Side-chain swaps in a minibinder against TsaE

The target was TsaE from Gemmatimonadota, a protein involved in making the threonylcarbamoyladenosine modification of tRNA. Its site consisted of an exposed strand near the C-terminus and the face of a neighbouring helix near the N-terminus.

The target sequence, possibly a single domain of the protein: MTEGELRDWGRRFGRSAHAPLLVTIAGELGAGKTTLVQALCAGYGVTEEVTSPTFALVHEYQAPRSPVHHLDLYRLERPDQLDEIGWDELVSARAVVLVEWPERAGDRLPAGHVTLSLQHLPDDPGRRLLYAGWHP

The starting binder, 86 residues long: QMSEEDKQTIAMFMIQYIQQLYENGELEEYKESISEEELIEIFKSMLEENDIDVSDEELEEVVDLFISALQSNSGDIDFEFEFDAQ

A model of the two together, with the target as the first chain:
């Protein structure tokens, strides 16, 4: 990956997506998670600006086929903050739900979700590995 | 003979189709009564819609991979994509 290849993959994935859909996006800081989220949202039909939620933990975007809920759990300090944002309702909504830093949710992640993970290649910092799968 | 883009499209479809079956509450029943013949038709239709040409042997290999993933004891399905800097 260049960013262009990652954006192309994300856009194609978003174009074919159907709600309800829960997608987790893992990876180190700077691995390209927000770029992938932006591309997936664009492919799904979001036209507004897509930015990391940061302290708010969640943003909602509109798209023709359903809403998109974009969560970034990097700044999650306590597990009960998930209750404050309505986590159980968000992750089970008839929407596309995109969760950055999903490991911060621990056992609160629902069963049955798409998993995306980005890693830097050890020998080439300009390249990325994308693991894509499904987790029961 | 499949391109990397074609392989990506197939993987995206597999992942999304499994998630659809799960969300509809159909996945566990589907695992118990898999019809290879139906899956061949589903994948053939998807490939045609995406202008992906494959041999009958390649189509059977794709379907066999999907069936193996559905029947896996772990239940996990994973694909790896490596993106070049060019």
């Amino acid at each position: 990956m260049t960013e262009g290849e990652l954006r192309d993959w994300g856009r194609r994935f978003g174009r074919s997506a159907h709600a309800p859909l829960l997608v987790t996006i893992a990876g180190e800081l700077g691995a390209g998670k927000t770029t992938l989220v932006q591309a997936l949202c664009a492919g799904y039909g979001v036209t507004e600006e897509v930015t990391s939620p940061t302290f708010a933990l969640v943003h909602e975007y509109q798209a023709p086929r359903s809403p998109v809920h974009h969560l970034d759990l990097y700044r999650l300090e306590r597990p009960d903050q998930l209750d404050e944002i309505g986590w159980d309702e968000l992750v089970s909504a008839r929407a596309v739900v995109l969760v950055e830093w999903p490991e911060r949710a621990g056992d609160r992640l629902p069963a049955g979700h798409v998993t995306l993970s980005l890693q830097h290649l050890p020998d080439d910092p300009g390249r990325r590995l994308l693991y894509a799968g499904w987790h029961p | 003979q499949m391109s990397e883009e074609d392989k990506q499209t197939i993987a995206m479809f597999m992942i999304q189709y499994i998630q659809q079956l799960y969300e509809n509450g159909e996945l566990e029943e589907y695992k118990e009564s898999i019809s290879e013949e139906e899956l061949i038709e589903i994948f053939k239709s998807m490939l045609e819609e995406n202008d992906i040409d494959v041999s009958d042997e390649e189509l059977e290999e794709v379907v066999d991979l999907f069936i193996s993933a559905l029947q896996s004891n772990s239940g996990d399905i994973d694909f790896e994509f490596e993106f070049d800097a060019q």

All structures and binding outcomes here were computer predictions, based on how a model judged the interface, and none was measured.

In the starting design, the binder's first helix lay across target W9, R12, F13 and W134. Its C-terminal strand paired with the target's strand, with binder I77, F79, F81 and F83 making backbone hydrogen bonds to target W134, A132, L130 and R128, respectively. Every swap was made in the binder, and each variant was compared with its parent, the best design up to that point.

The F83W variant was predicted to bind more weakly than the starting design. The phenylalanine had rested against target E5, W9 and L130. Tryptophan kept the backbone bond to target R128 and the contact with L130, but exchanged E5 and W9 for M1 and T2. Nearby, binder E80, F81 and D84 lost contacts, suggesting that the larger ring disturbed the seating of the strand. The swap was dropped.

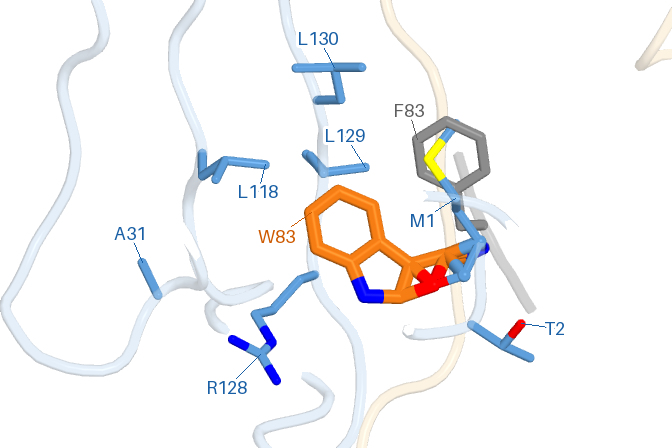
F83W, with the old side chain in gray, the new one in orange and target residues including M1, T2, R128 and L130 in blue. These views use one predicted model apiece and draw its polar contacts as dashes; only those that persist from model to model count as bonds in the text.

With L27D, predicted affinity was lower, and the starting design remained the parent. Leucine in the binder's second helix had touched target W134, whereas aspartate found no lasting partner. Binder Q19, Y22 and E80 also lost contacts. A short, charged side chain was probably a poor cover for the largely nonpolar indole ring.

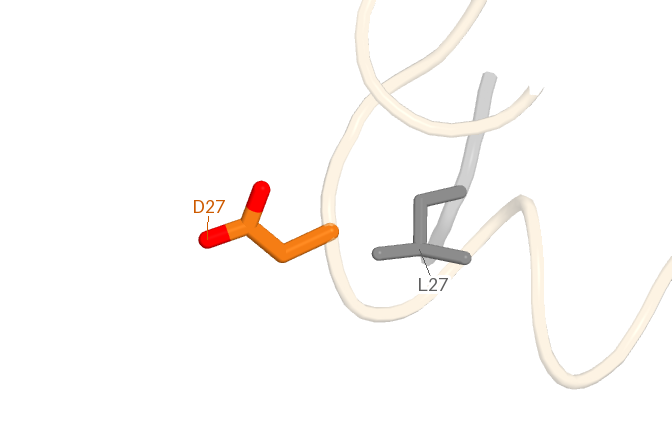
L27D, with the old binder laid onto the new pose and no target residue near enough to draw.

E5R was predicted to bind more tightly and became the parent. Glutamate at this first-helix position had only grazed target R12. Arginine formed a salt bridge with target D8, lay against R12 and hydrogen-bonded to it through the binder backbone. These gains apparently outweighed the cost of bringing positive charges close together.

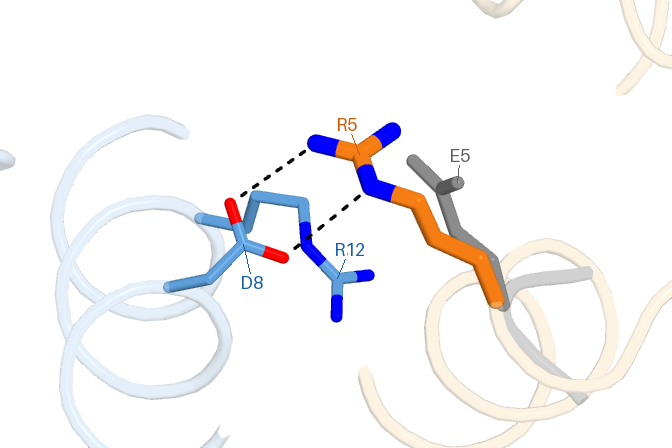
E5R beside target D8 and R12.

Predicted affinity was far lower for E23L+F79H+D84S, which was discarded. Binder L23 still touched target P20, but H79 lost the backbone bond to target A132. Binder S84 gave up the salt bridge to target R127 and the bond to E5, settling against L129. The whole binder shifted, and its R5 and Q8 lost hydrogen bonds to target R12. Disrupted strand pairing was a plausible cause, although no single swap could be blamed.

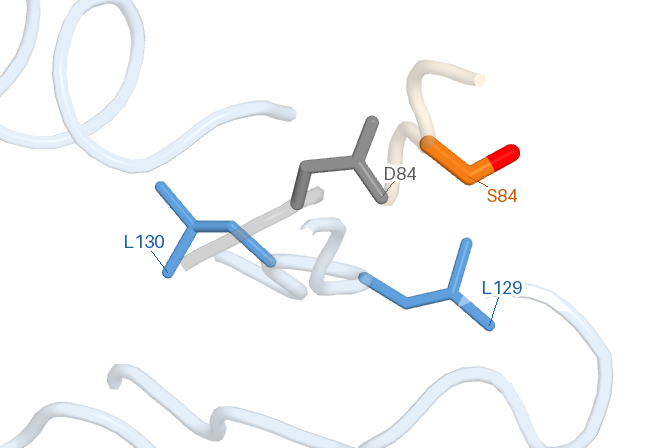
D84S near target L129 and L130, with the old binder laid onto the new pose.

Q19R+Q20H+E80L was predicted to bind much more weakly, so the parent stood. In the parent, binder Q19 had nestled among target L21, V114 and W134, while binder Q20 hardly reached target H18. Binder E80 had lain over target L129 and Y131, hydrogen-bonding to the tyrosine. The variant could not be placed reliably on the target, leaving no new contacts to interpret. Crowding by arginine and loss of the glutamate's bond were both possible explanations.

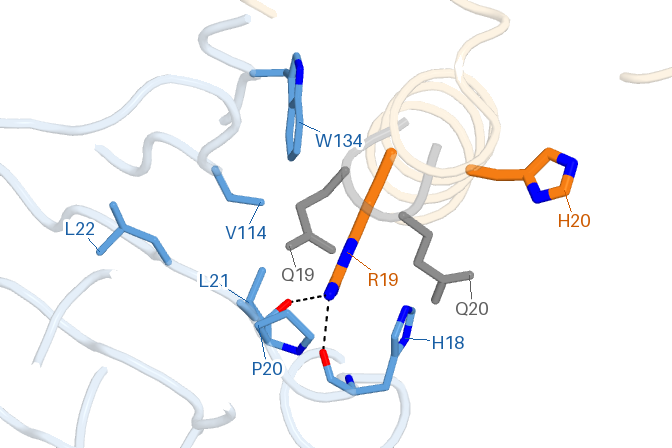
Q19R and Q20H with target residues including H18, P20, L21 and W134.

D76Y left predicted affinity about the same and was not kept. Aspartate in the loop before the binder's strand had hydrogen-bonded to target H135. Tyrosine did likewise and added packing against target H135 and P136, while binder R5 lost its backbone bond to target R12. Covering more surface brought no evident net gain.

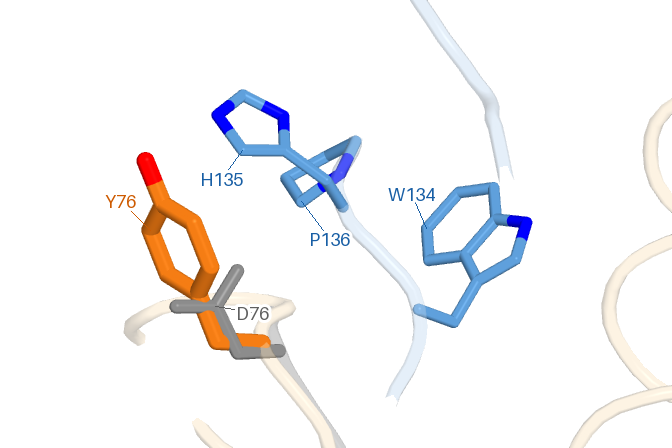
D76Y beside target W134, H135 and P136.

For I18A+D76S+F83I, predicted affinity was higher, and all three swaps joined E5R in the parent. Binder A18, in the first helix, still touched target W134, and binder S76 rested against target H135 where aspartate had made a hydrogen bond. Binder I83 preserved the strand pairing and the contacts with target E5, L6 and L130, but packed against R128 in place of W9. Elsewhere, binder I15 reached target W134, binder D78 took over from E80 in bonding to target Y131, and binder F81 lost some packing. The smaller side chains may have let helix and strand settle better, but their individual contributions were not separated.

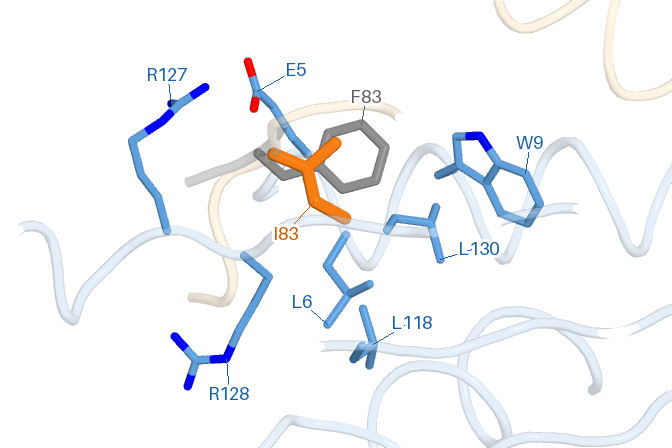
F83I among target residues including E5, L6, W9, R128 and L130.

L65H was predicted to bind about as tightly as the parent and was set aside. Neither leucine nor histidine at this position in the binder's fourth helix made a persistent contact with the target.

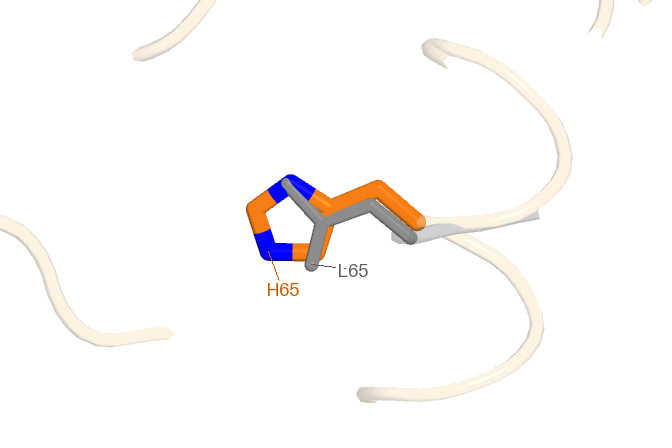
L65H, with no target residue close enough to show.

With D78E, predicted affinity was essentially unchanged, and the parent kept its aspartate. Both acids, projecting from the binder's strand, lay against target Y131 and hydrogen-bonded to it. The longer glutamate also reached target H135, to no apparent benefit.

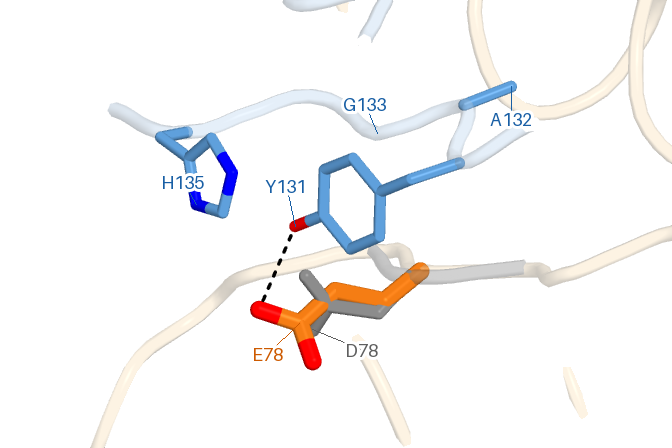
D78E alongside target Y131, A132, G133 and H135.

E23Q made little difference to predicted affinity and was not carried forward. At the end of the binder's first helix, glutamine leaned on target P20 just as glutamate had. Proline offered no charged partner, so the negative charge was probably dispensable.

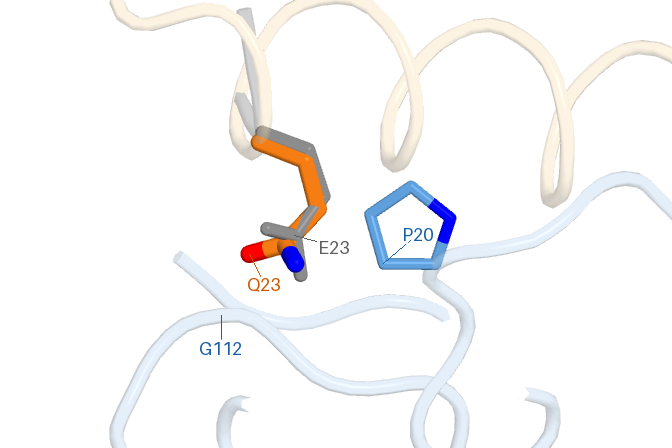
E23Q near target P20 and G112.

The M12I variant was predicted to bind more tightly and became the new parent. In the binder's first helix, both methionine and isoleucine sat against target W9, R12 and F13, so the contacts alone did not explain the gain. One possibility was that the branched, less flexible isoleucine fitted this largely aromatic patch with less loss of freedom.

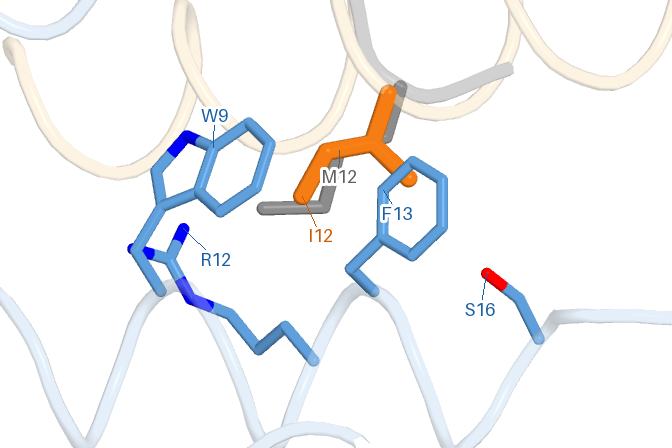
M12I against target W9, R12, F13 and S16.

Predicted affinity held level with F13Y, which was not retained. Although adjacent to binder I12, this position had no stable target contact with either ring. Binder I83 picked up a contact with target W9, without a discernible effect.

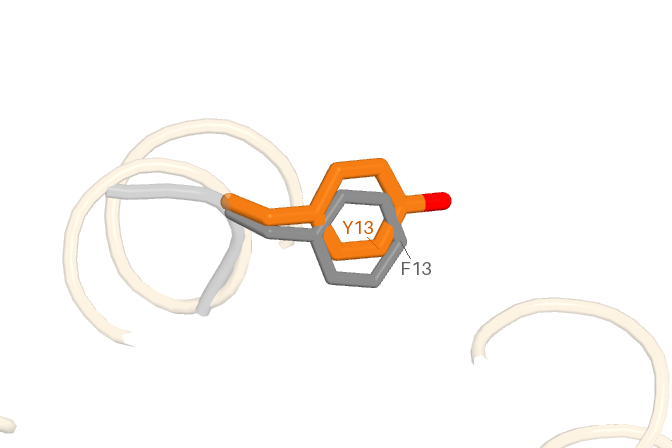
The binder swap F13Y, with no target residue within drawing distance.

Y22M+I77Y+E82Q was predicted to bind far more weakly and was rejected. Binder Y22 had covered target A111, G112 and W134; methionine left A111 and extended to H135 and P136. Binder Y77 made its backbone bond to target A132 instead of W134, while binder Q82 exchanged target L121 and R127 for G126. The pose moved, and binder Q19 lost its hydrogen bonds to target G112 and W134. The new partners suggested that the strand had slipped out of register, though the responsible swap could not be identified.

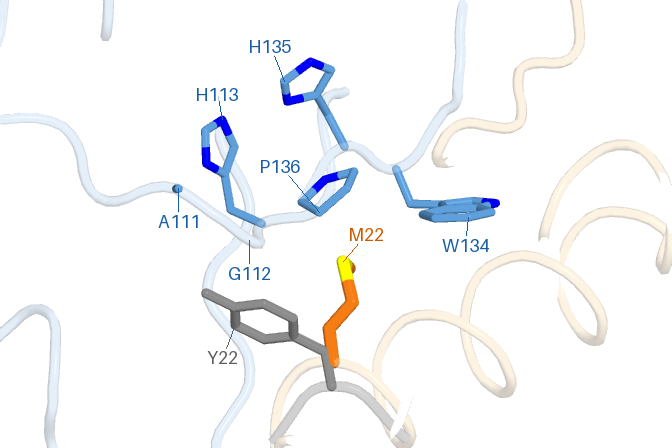
Y22M with target residues including A111, G112, W134, H135 and P136.

D78E, tried again on the parent that now carried M12I, gave much the same predicted affinity as that parent. Glutamate again kept the interactions with target Y131 and reached H135, and this time binder E82 gained a salt bridge to target R127. Exposed salt bridges often contribute little because water competes for the charges, which may have applied here. Aspartate stayed.

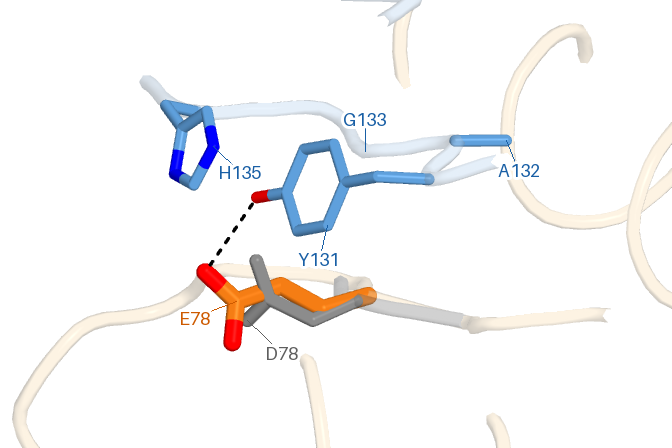
D78E with target Y131, A132, G133 and H135.

I83T lowered predicted affinity, so isoleucine was retained. It had packed against target L6, R128 and L130 and made a backbone bond to R128. Threonine lost these interactions and moved toward target M1, T2, E5 and R127, hydrogen-bonding to the last. Binder F81 gained packing, but binder E82 and I15 lost contacts. Since both side chains are beta-branched, the result suggested that this spot needed nonpolar bulk, though less than tryptophan had brought.

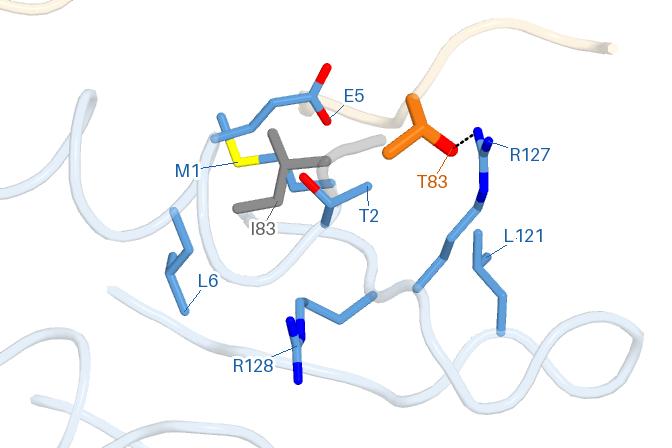
I83T among target residues including M1, T2, E5, L6 and R127.

The N50L variant was predicted to bind much like the parent and was not adopted. Neither side chain, in the binder's third helix, engaged the target consistently.

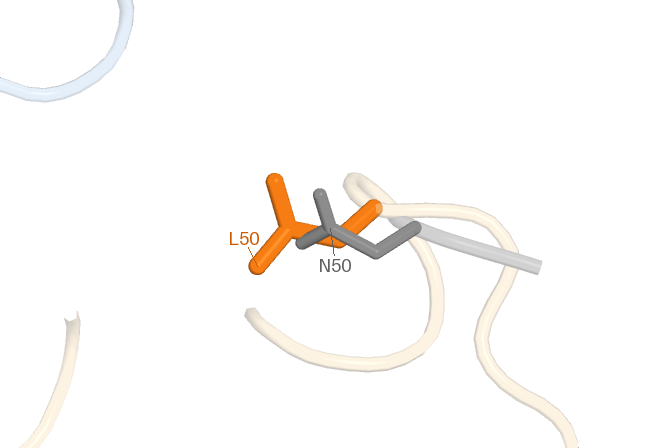
N50L, with no target residue near enough to appear.

For Q19N+S45A+N50L, predicted affinity was about the same, and the parent stood. The third-helix swaps, S45A and N50L, made no lasting target contacts. Binder N19 kept the packing against target L21 and W134 and the hydrogen bond to W134, but bonded to the backbone of P20 in place of G112. Binder Q16 gained contact with target A17, while binder I15 lost target W134. The shorter amide seemed an adequate substitute in this combination.

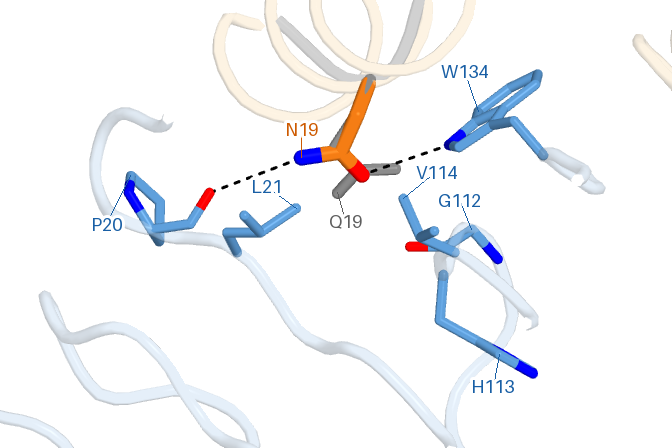
Q19N with target residues including P20, L21, G112 and W134.

The best design overall carried E5R+M12I+I18A+D76S+F83I. It was predicted to bind far more tightly than the starting design, and its interface was modelled with confidence.

The final sequence: QMSERDKQTIAIFMIQYAQQLYENGELEEYKESISEEELIEIFKSMLEENDIDVSDEELEEVVDLFISALQSNSGSIDFEFEIDAQ

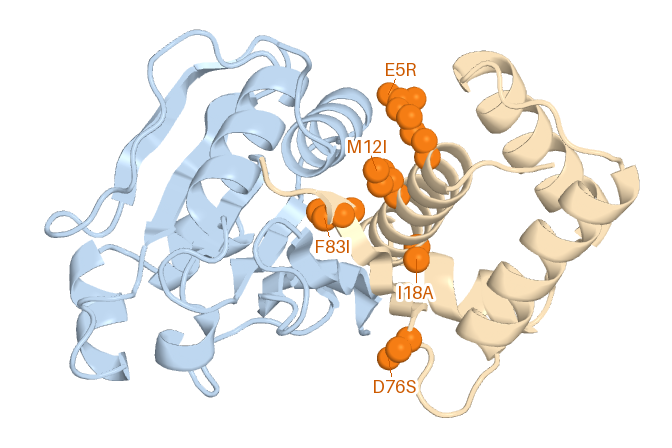
The whole final complex, with the target in pale blue, the binder in pale orange and side chains that differ from the start as orange spheres.

Taken together, the predictions favored a binder that combined a helix with a strand held in register, with binder positions 77, 79, 81 and 83 bonded to the backbone of target W134, A132, L130 and R128. At binder position 83 they favored a moderately sized hydrophobic side chain, isoleucine or phenylalanine, near target L6 and L130. On the helix, they favored arginine at position 5 opposite target D8 and isoleucine at position 12 against target W9 and F13. Target W134 was enclosed by binder I15, A18, Y22, L27 and I77, with a neutral amide at position 19 supplying a hydrogen bond. Either acid at binder position 78 served target Y131.

The predictions argued against aspartate at binder position 27, an oversized or polar residue at 83, and combinations that displaced the strand or left the binder without a reliable pose. Swaps away from the interface, and extra contacts along its rim, offered little predicted gain.